Interviewer: A tryptophan sits on a strand at this site, near a proline and a helix bearing tyrosine and glutamate. The target is a radical SAM core domain-containing protein from Eubacteriales: MKLWPDQKPYYSANQYFREIFGEKTYKISLDIGCTCPTRDGTKGTGGCTFCSSRGSGDFAIAGPLSIPEKINEAIRMVASKTVSDKYIAYLQSFSNTYGPVEQLVPVYEEILADGRIVGLSIGTRPDCLEDEMIKELSRLSESKPIWVELGLQTIHQKTADLFHRGYELPVFENAVARLNKAGIQVIVHLIVGLMGETYDDFMATVEYTANQPVSGVKLSMLHILKDSLLYKEYQEKPFPLLDEETYVKWVAEAITRLPQEMVVHRVTGDGNRENLAAPKWTINKRHVLNRLHSYMIKHGMYQGQNYK

The starting minibinder has 68 residues: MKVKILFMRVIRWGKKKYLLVTALDEKNKPKYFQIRVKSEKELKRFKKLLKEFRGDMEEFEKLVEKLQ

The predicted pose of the binder on its target:
Amino acid sequence: MKLWPDQKPYYSANQYFREIFGEKTYKISLDIGCTCPTRDGTKGTGGCTFCSSRGSGDFAIAGPLSIPEKINEAIRMVASKTVSDKYIAYLQSFSNTYGPVEQLVPVYEEILADGRIVGLSIGTRPDCLEDEMIKELSRLSESKPIWVELGLQTIHQKTADLFHRGYELPVFENAVARLNKAGIQVIVHLIVGLMGETYDDFMATVEYTANQPVSGVKLSMLHILKDSLLYKEYQEKPFPLLDEETYVKWVAEAITRLPQEMVVHRVTGDGNRENLAAPKWTINKRHVLNRLHSYMIKHGMYQGQNYK
Amino acid sequence: MKVKILFMRVIRWGKKKYLLVTALDEKNKPKYFQIRVKSEKELKRFKKLLKEFRGDMEEFEKLVEKLQ
């Protein structure tokens, strides 16, 4: 049985950020007004079927506020939880490298110039990473850490087509290779319980990810959001969703198949309670986390135990 | 009463490398250190010095400061 210093049987983001920054840090979500190629007509107009109207950034501070004002408001939203003045800015909504480099890089620079911001994590698509952008991110990362977060979700093209991901696996592999060469840490997003995917389908995605040159992974249950295309599809032709117990078992096994150096940034996603149609059990994030921890401890499970 | 190193890891940001060190102090509380590493020779030397270290946390912090 292996436990990390925070007593978790896996390498958590909290432990990882303490190693980098020396103290507890919090992610704060910002919206800088980007869109996606799946929404602007380049690869589609409706976005991914599971995305909300806000491009999966439902908790990001958005609107006409200046960058400093967005940072102030985002910090206020987490103030009851933190004893630190150090934050990681997270560009969550849409594809945040999708646009002219000369317009985006100054925004990243303005965020990084704030003394409370110790790092920048950029949510984007692997098909939105031109070499010029990667070069600029590499340069900026030498002053303050930069992560790129890529929405892979699954390796199975049939599933990816169903939710309109709009790119094939070689595009992801190329982006990861170029980011890794540039010294940029990559976090991969996976969705558990995608329509039509079995346990073995999910484990294949996990094992693929475990062997990619990426620094971390986020695991989230598929959410059906009331303002998503998936919600309409689900209402017309319901499909089974994982219950909490099954989700916990799948995630626990997935973690055992990850190398011990790979950071597990998240093991369940946050849903907007008002916008979440299904499954309802994910609303109680603390309960899900406690059940995962208890399940892994009870069964002697730990990260890397089954990594090959 | 002695410092215990739990692990050391190398991380890269752009062209810059750092040795990340997690150590327990005399009260078994974790402390975290980030050391800039400019070459493989330097990395090897720093790892050796840290692995061979024997002493309290105050002495360990002084060693780490010298490696900065």

How do they meet?

Designer: Mainly through the binder's first strand, the following loop and its third strand. All structures and outcomes here are computed, with no experiment to confirm them. Each design is compared with the running best.

Interviewer: What does K2E+K51E do to the binder?

Designer: Predicted binding is about unchanged, so the start remains the running best. These loop and helix positions make no stable target contact with either charge.

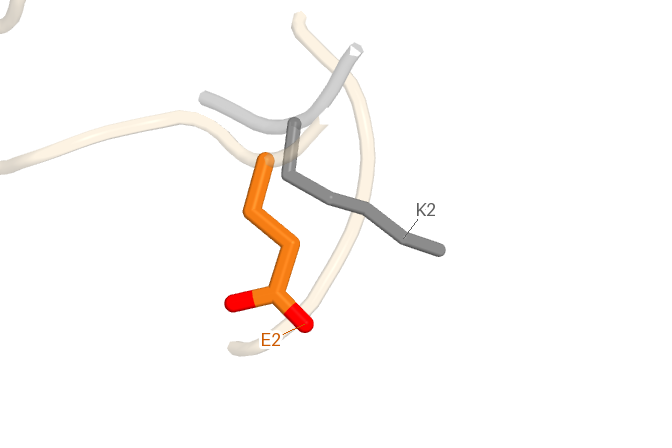
K2E, with no target residue near enough to draw; close-ups show old side chains in gray, new ones in orange and target residues in blue. The close-ups each come from a single predicted structure, whose polar contacts are dashed; the text goes by what most predictions agree on, which may be fewer bonds.

Interviewer: And L6I+W13V, on the first strand?

Designer: The pair is predicted to diminish binding sharply, leaving no reliable pose. Binder L6 rests on target P5, and W13 on target P145, W147 and Q185. Valine probably cannot cover the same surface as tryptophan, though the replacements aren't separated.

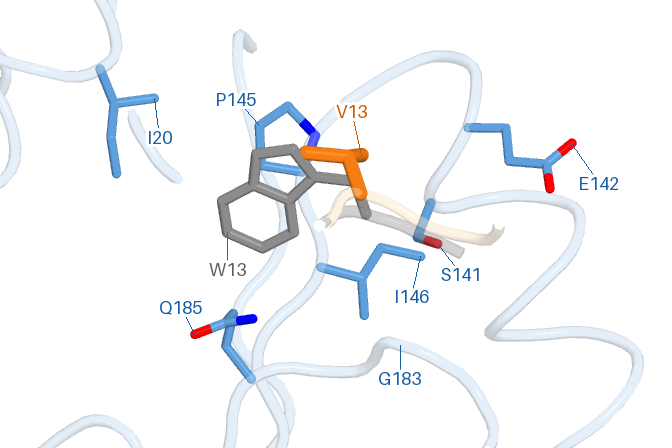
W13V, overlaid on the earlier pose, near target S141, P145 and Q185.

Interviewer: What about F7M+L20Q?

Designer: It is expected to hurt badly, and the binder's placement becomes uncertain. Binder F7 lies against target P5, while L20, on the second strand, grazes target E19 and I20. Losing a flat ring or making a strand position polar could each be responsible.

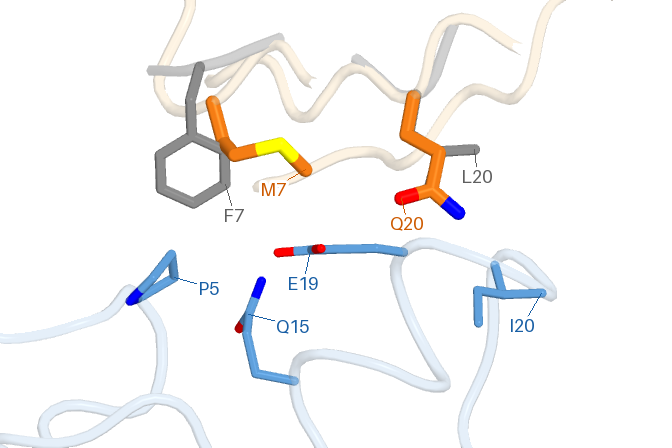
F7M+L20Q, overlaid on the earlier pose, near target P5, E19 and I20.

Interviewer: How does L6V+W13F fare?

Designer: It is predicted to improve binding and becomes the running best. Binder F13 keeps tryptophan's partners and adds target I20 and S141, suggesting that the smaller ring fits well. V6 only brushes target P5. Elsewhere, binder F7 shifts from P5 to target Y11 and E19, L20 settles against E19, and R9 loses its salt bridge to E19. Neither replacement can take sole credit.

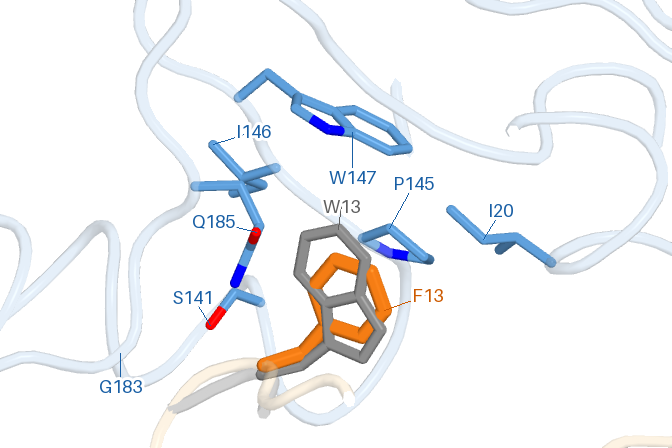
W13F among target I20, S141, P145, W147 and Q185.

Interviewer: With those carried forward, what of R9Q+Y32K?

Designer: The modelled interaction gets much weaker, with no dependable pose. Binder R9 lies against target Y11 and Y16, hydrogen-bonding to Y11 and the E261 backbone. Y32, on the third strand, covers target R18, E19 and G22. Glutamine sacrifices charge and reach, while lysine may put an unwelcome positive charge beside R18.

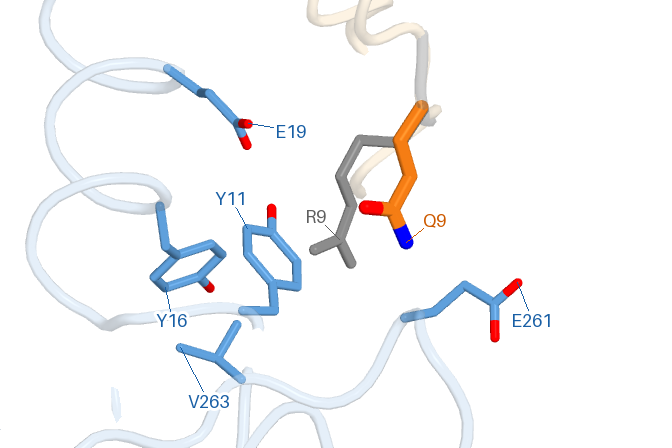
R9Q, overlaid on the earlier pose, near target Y11, Y16 and E261.

Interviewer: And Q34R+L49K?

Designer: Predicted binding holds about steady, and the running best stays. Binder Q34 hydrogen-bonds to the target's E19 backbone and leans on I20, whereas arginine only skims I20 and P145. That bond therefore looks dispensable here. Helix position 49 has no lasting contact either way.

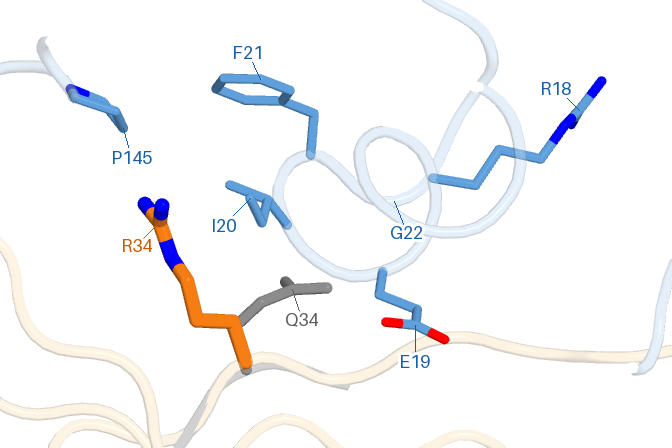
Q34R near target E19, I20 and P145.

Interviewer: What happens with F7I+I11K?

Designer: Binding is predicted to weaken greatly, and no trustworthy pose emerges. Binder I11 nestles against target Y16, I20 and Q185, a largely nonpolar patch where a charge is probably costly. Position 7 also loses the ring that meets target Y11 and E19.

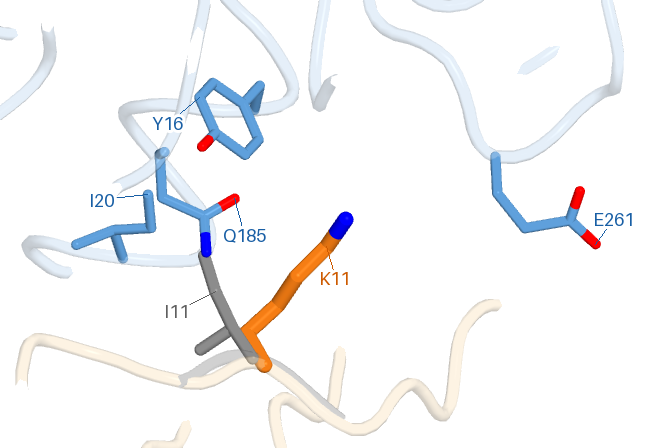
I11K, overlaid on the earlier pose, near target Y16, I20 and Q185.

Interviewer: How about Y18K+Y32V?

Designer: This is expected to hurt severely, leaving the pose unresolved. Binder Y18, on the second strand, hardly reaches target E142. Y32's broader contact with target R18, E19 and G22 seems the likelier loss, since valine is much shorter.

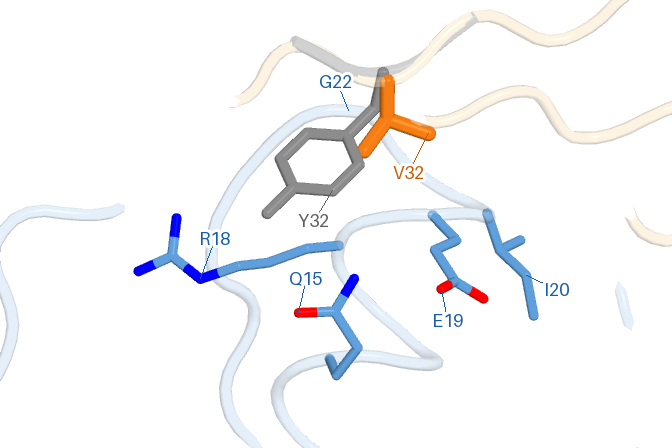
Y32V, overlaid on the earlier pose, near target R18, E19 and G22.

Interviewer: And F13Y+K15N?

Designer: The pair is predicted to impair binding heavily, with no convincing placement. Tyrosine adds a hydroxyl where binder F13 fits among target I20, S141, P145, W147 and Q185, and there may be no room at the ring's tip. In the loop, asparagine also removes binder K15's positive charge beside target E142.

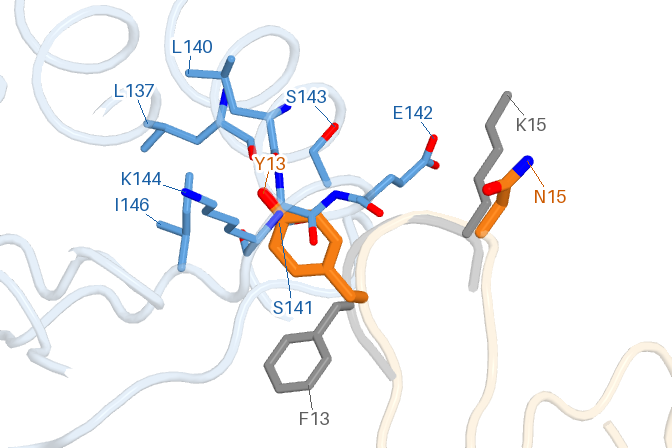
F13Y+K15N, overlaid on the earlier pose, near target L140, S141 and E142.

Interviewer: What does R9I+F33H give?

Designer: A much weaker modelled interaction. Binder I9 touches target Y11 and E261 but loses the Y16 contact and both of arginine's hydrogen bonds, which a hydrocarbon side chain cannot make. Position 33, on the third strand, has no stable target contact, though histidine might disturb the fold.

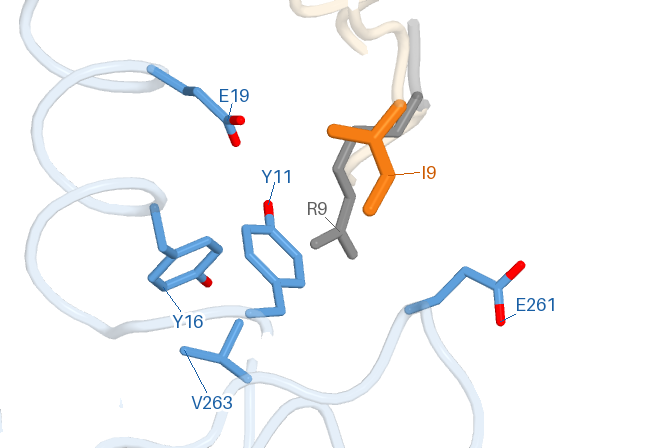
R9I near target Y11, Y16 and E261.

Interviewer: And R9L+L20Y?

Designer: Binding is predicted to diminish steeply, and the pose is no longer reliable. Leucine cannot supply binder R9's hydrogen bonds either. Tyrosine may also crowd the spot where binder L20 meets target E19 and I20.

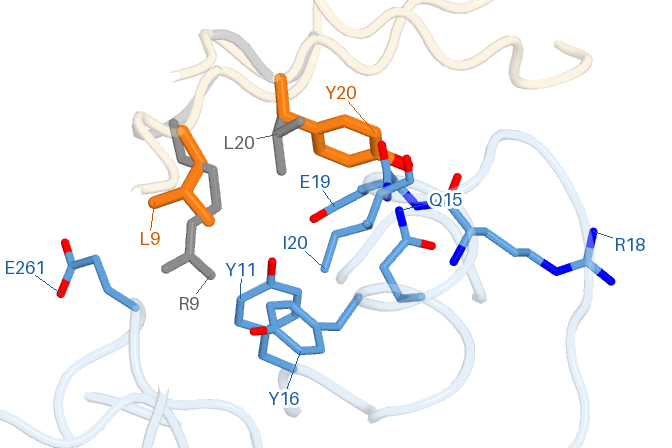
R9L+L20Y, overlaid on the earlier pose, near target Y11, E19, I20 and E261.

Interviewer: What about F7H+K15R?

Designer: This is predicted to boost binding, making it the running best. Binder H7 keeps a ring against target Y11 and gains a hydrogen bond to E19. R15 retains lysine's packing and backbone hydrogen bond with target E142 and adds a salt bridge. Each offers a polar partner to a glutamate, so either or both may contribute.

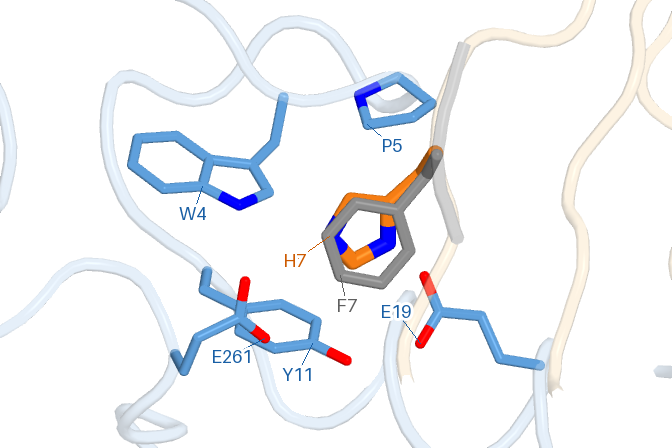
F7H near target P5, Y11 and E19.

Interviewer: From there, R15Y+Y18F?

Designer: The modelled interaction gets weaker. Binder Y15 keeps the backbone bond and packing with target E142, but loses the salt bridge, a plausible cause. Position 18 has no consistent contact with either ring. Binder F13 also slips off target S141, and L20 off target I20.

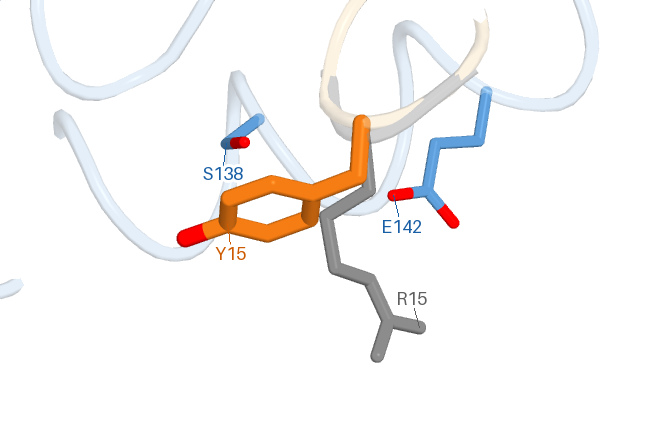
R15Y near target S138 and E142.

Interviewer: How does R9K+P30L do?

Designer: It is predicted to strengthen binding and takes over as the running best. Binder K9 keeps the hydrogen bond to the target's E261 backbone and rests on Y11 and Y16, although arginine's Y11 hydrogen bond and the salt bridge it makes with E261 in the preceding best are gone. L30, on the third strand, newly reaches target P5, as does binder H7. The added packing may outweigh those losses, and leucine generally suits a strand better than proline.

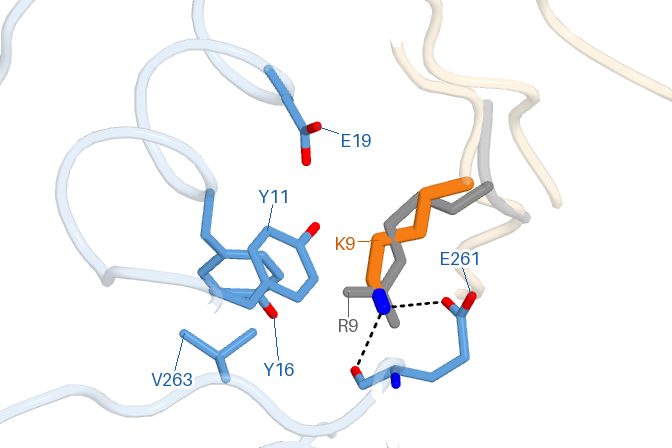
R9K near target Y11, Y16 and E261.

Interviewer: And R12S+Q34D on top of that?

Designer: It is expected to hurt. On the first strand, binder S12 keeps its backbone bond to target Q185 but loses arginine's hydrogen bond to the K181 backbone and its contact with G183. D34 drops away from target E19 and I20, perhaps repelled by the glutamate. Binder G14 also loses its bond to target S141.

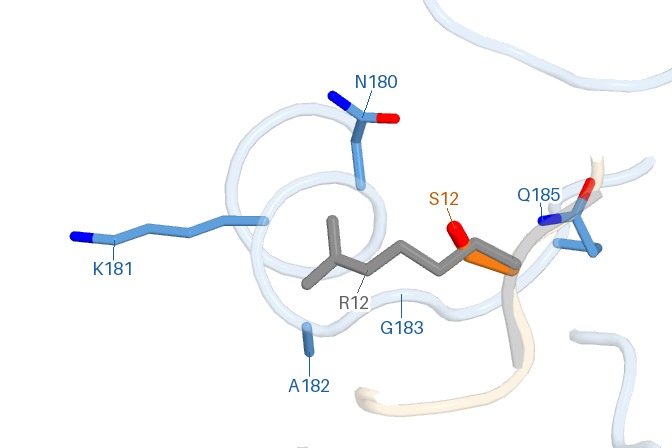
R12S near target K181, G183 and Q185.

Interviewer: What of Y32E+Q34H?

Designer: Binding is predicted to weaken drastically, without a credible pose. Glutamate removes binder Y32's ring and brings negative charge near target E19. Histidine may disrupt Q34's bond to the E19 backbone, but the earlier tolerance of arginine there points more toward position 32.

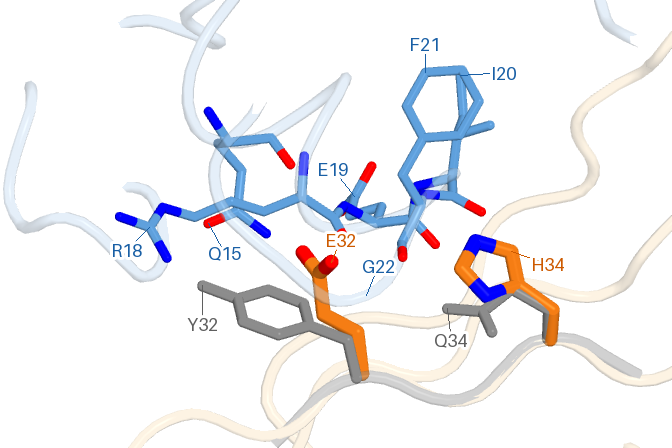
Y32E+Q34H, overlaid on the earlier pose, near target R18, E19, I20 and G22.

Interviewer: And R12M+K16H?

Designer: The pair is predicted to impair binding greatly. Binder M12, like serine, keeps only the backbone bond to target Q185. On the second strand, K16 packs against target E142 and bonds to its backbone, while histidine scarcely reaches it. Binder I11 also loses target I20, and F13 loses S141, suggesting a wider loosening.

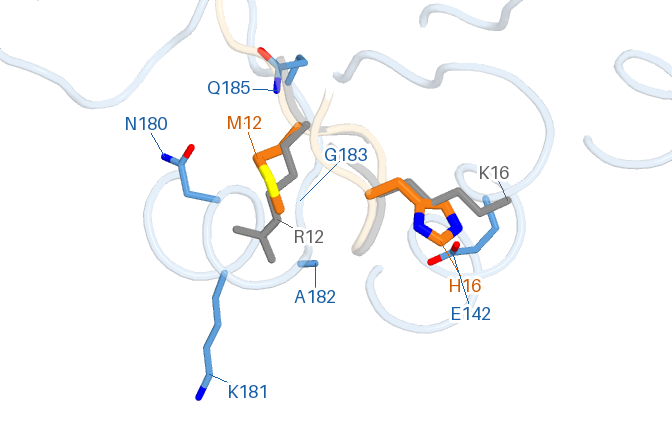
R12M+K16H near target E142, K181, G183 and Q185.

Interviewer: Which design comes out best overall?

Designer: The one carrying L6V+F7H+R9K+W13F+K15R+P30L, with a confidently modelled interface and predicted binding far stronger than the start's: MKVKIVHMKVIRFGRKKYLLVTALDEKNKLKYFQIRVKSEKELKRFKKLLKEFRGDMEEFEKLVEKLQ

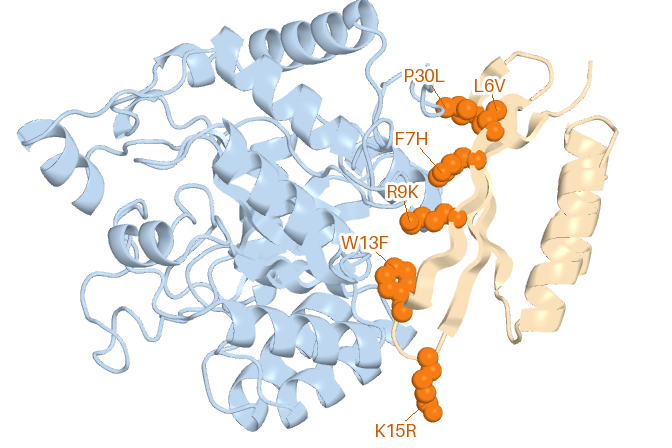
The final complex, with the target pale blue, the binder pale orange and side chains that differ from the start as orange spheres.

Interviewer: So what does this target want?

Designer: With the caution that every replacement comes paired, the predictions favor a nonpolar center: binder F13 against target P145 and W147, and I11 against target Y16 and I20. Around it they favor long, positive side chains, with binder K9 reaching target E261, R12 reaching the K181 backbone, and R15 and K16 meeting E142. Binder G14 adds backbone bonds to target S141 and G183.

Target E19 is well served by hydrogen bonds from binder H7 and T22 and by packing from L20 and Y32, while binder V6 and L30 cover target P5. The predictions argue against valine or tyrosine at binder position 13, a charge at 11, removing the ring at 7 or 32, and neutralizing 9, 12, 15 or 16.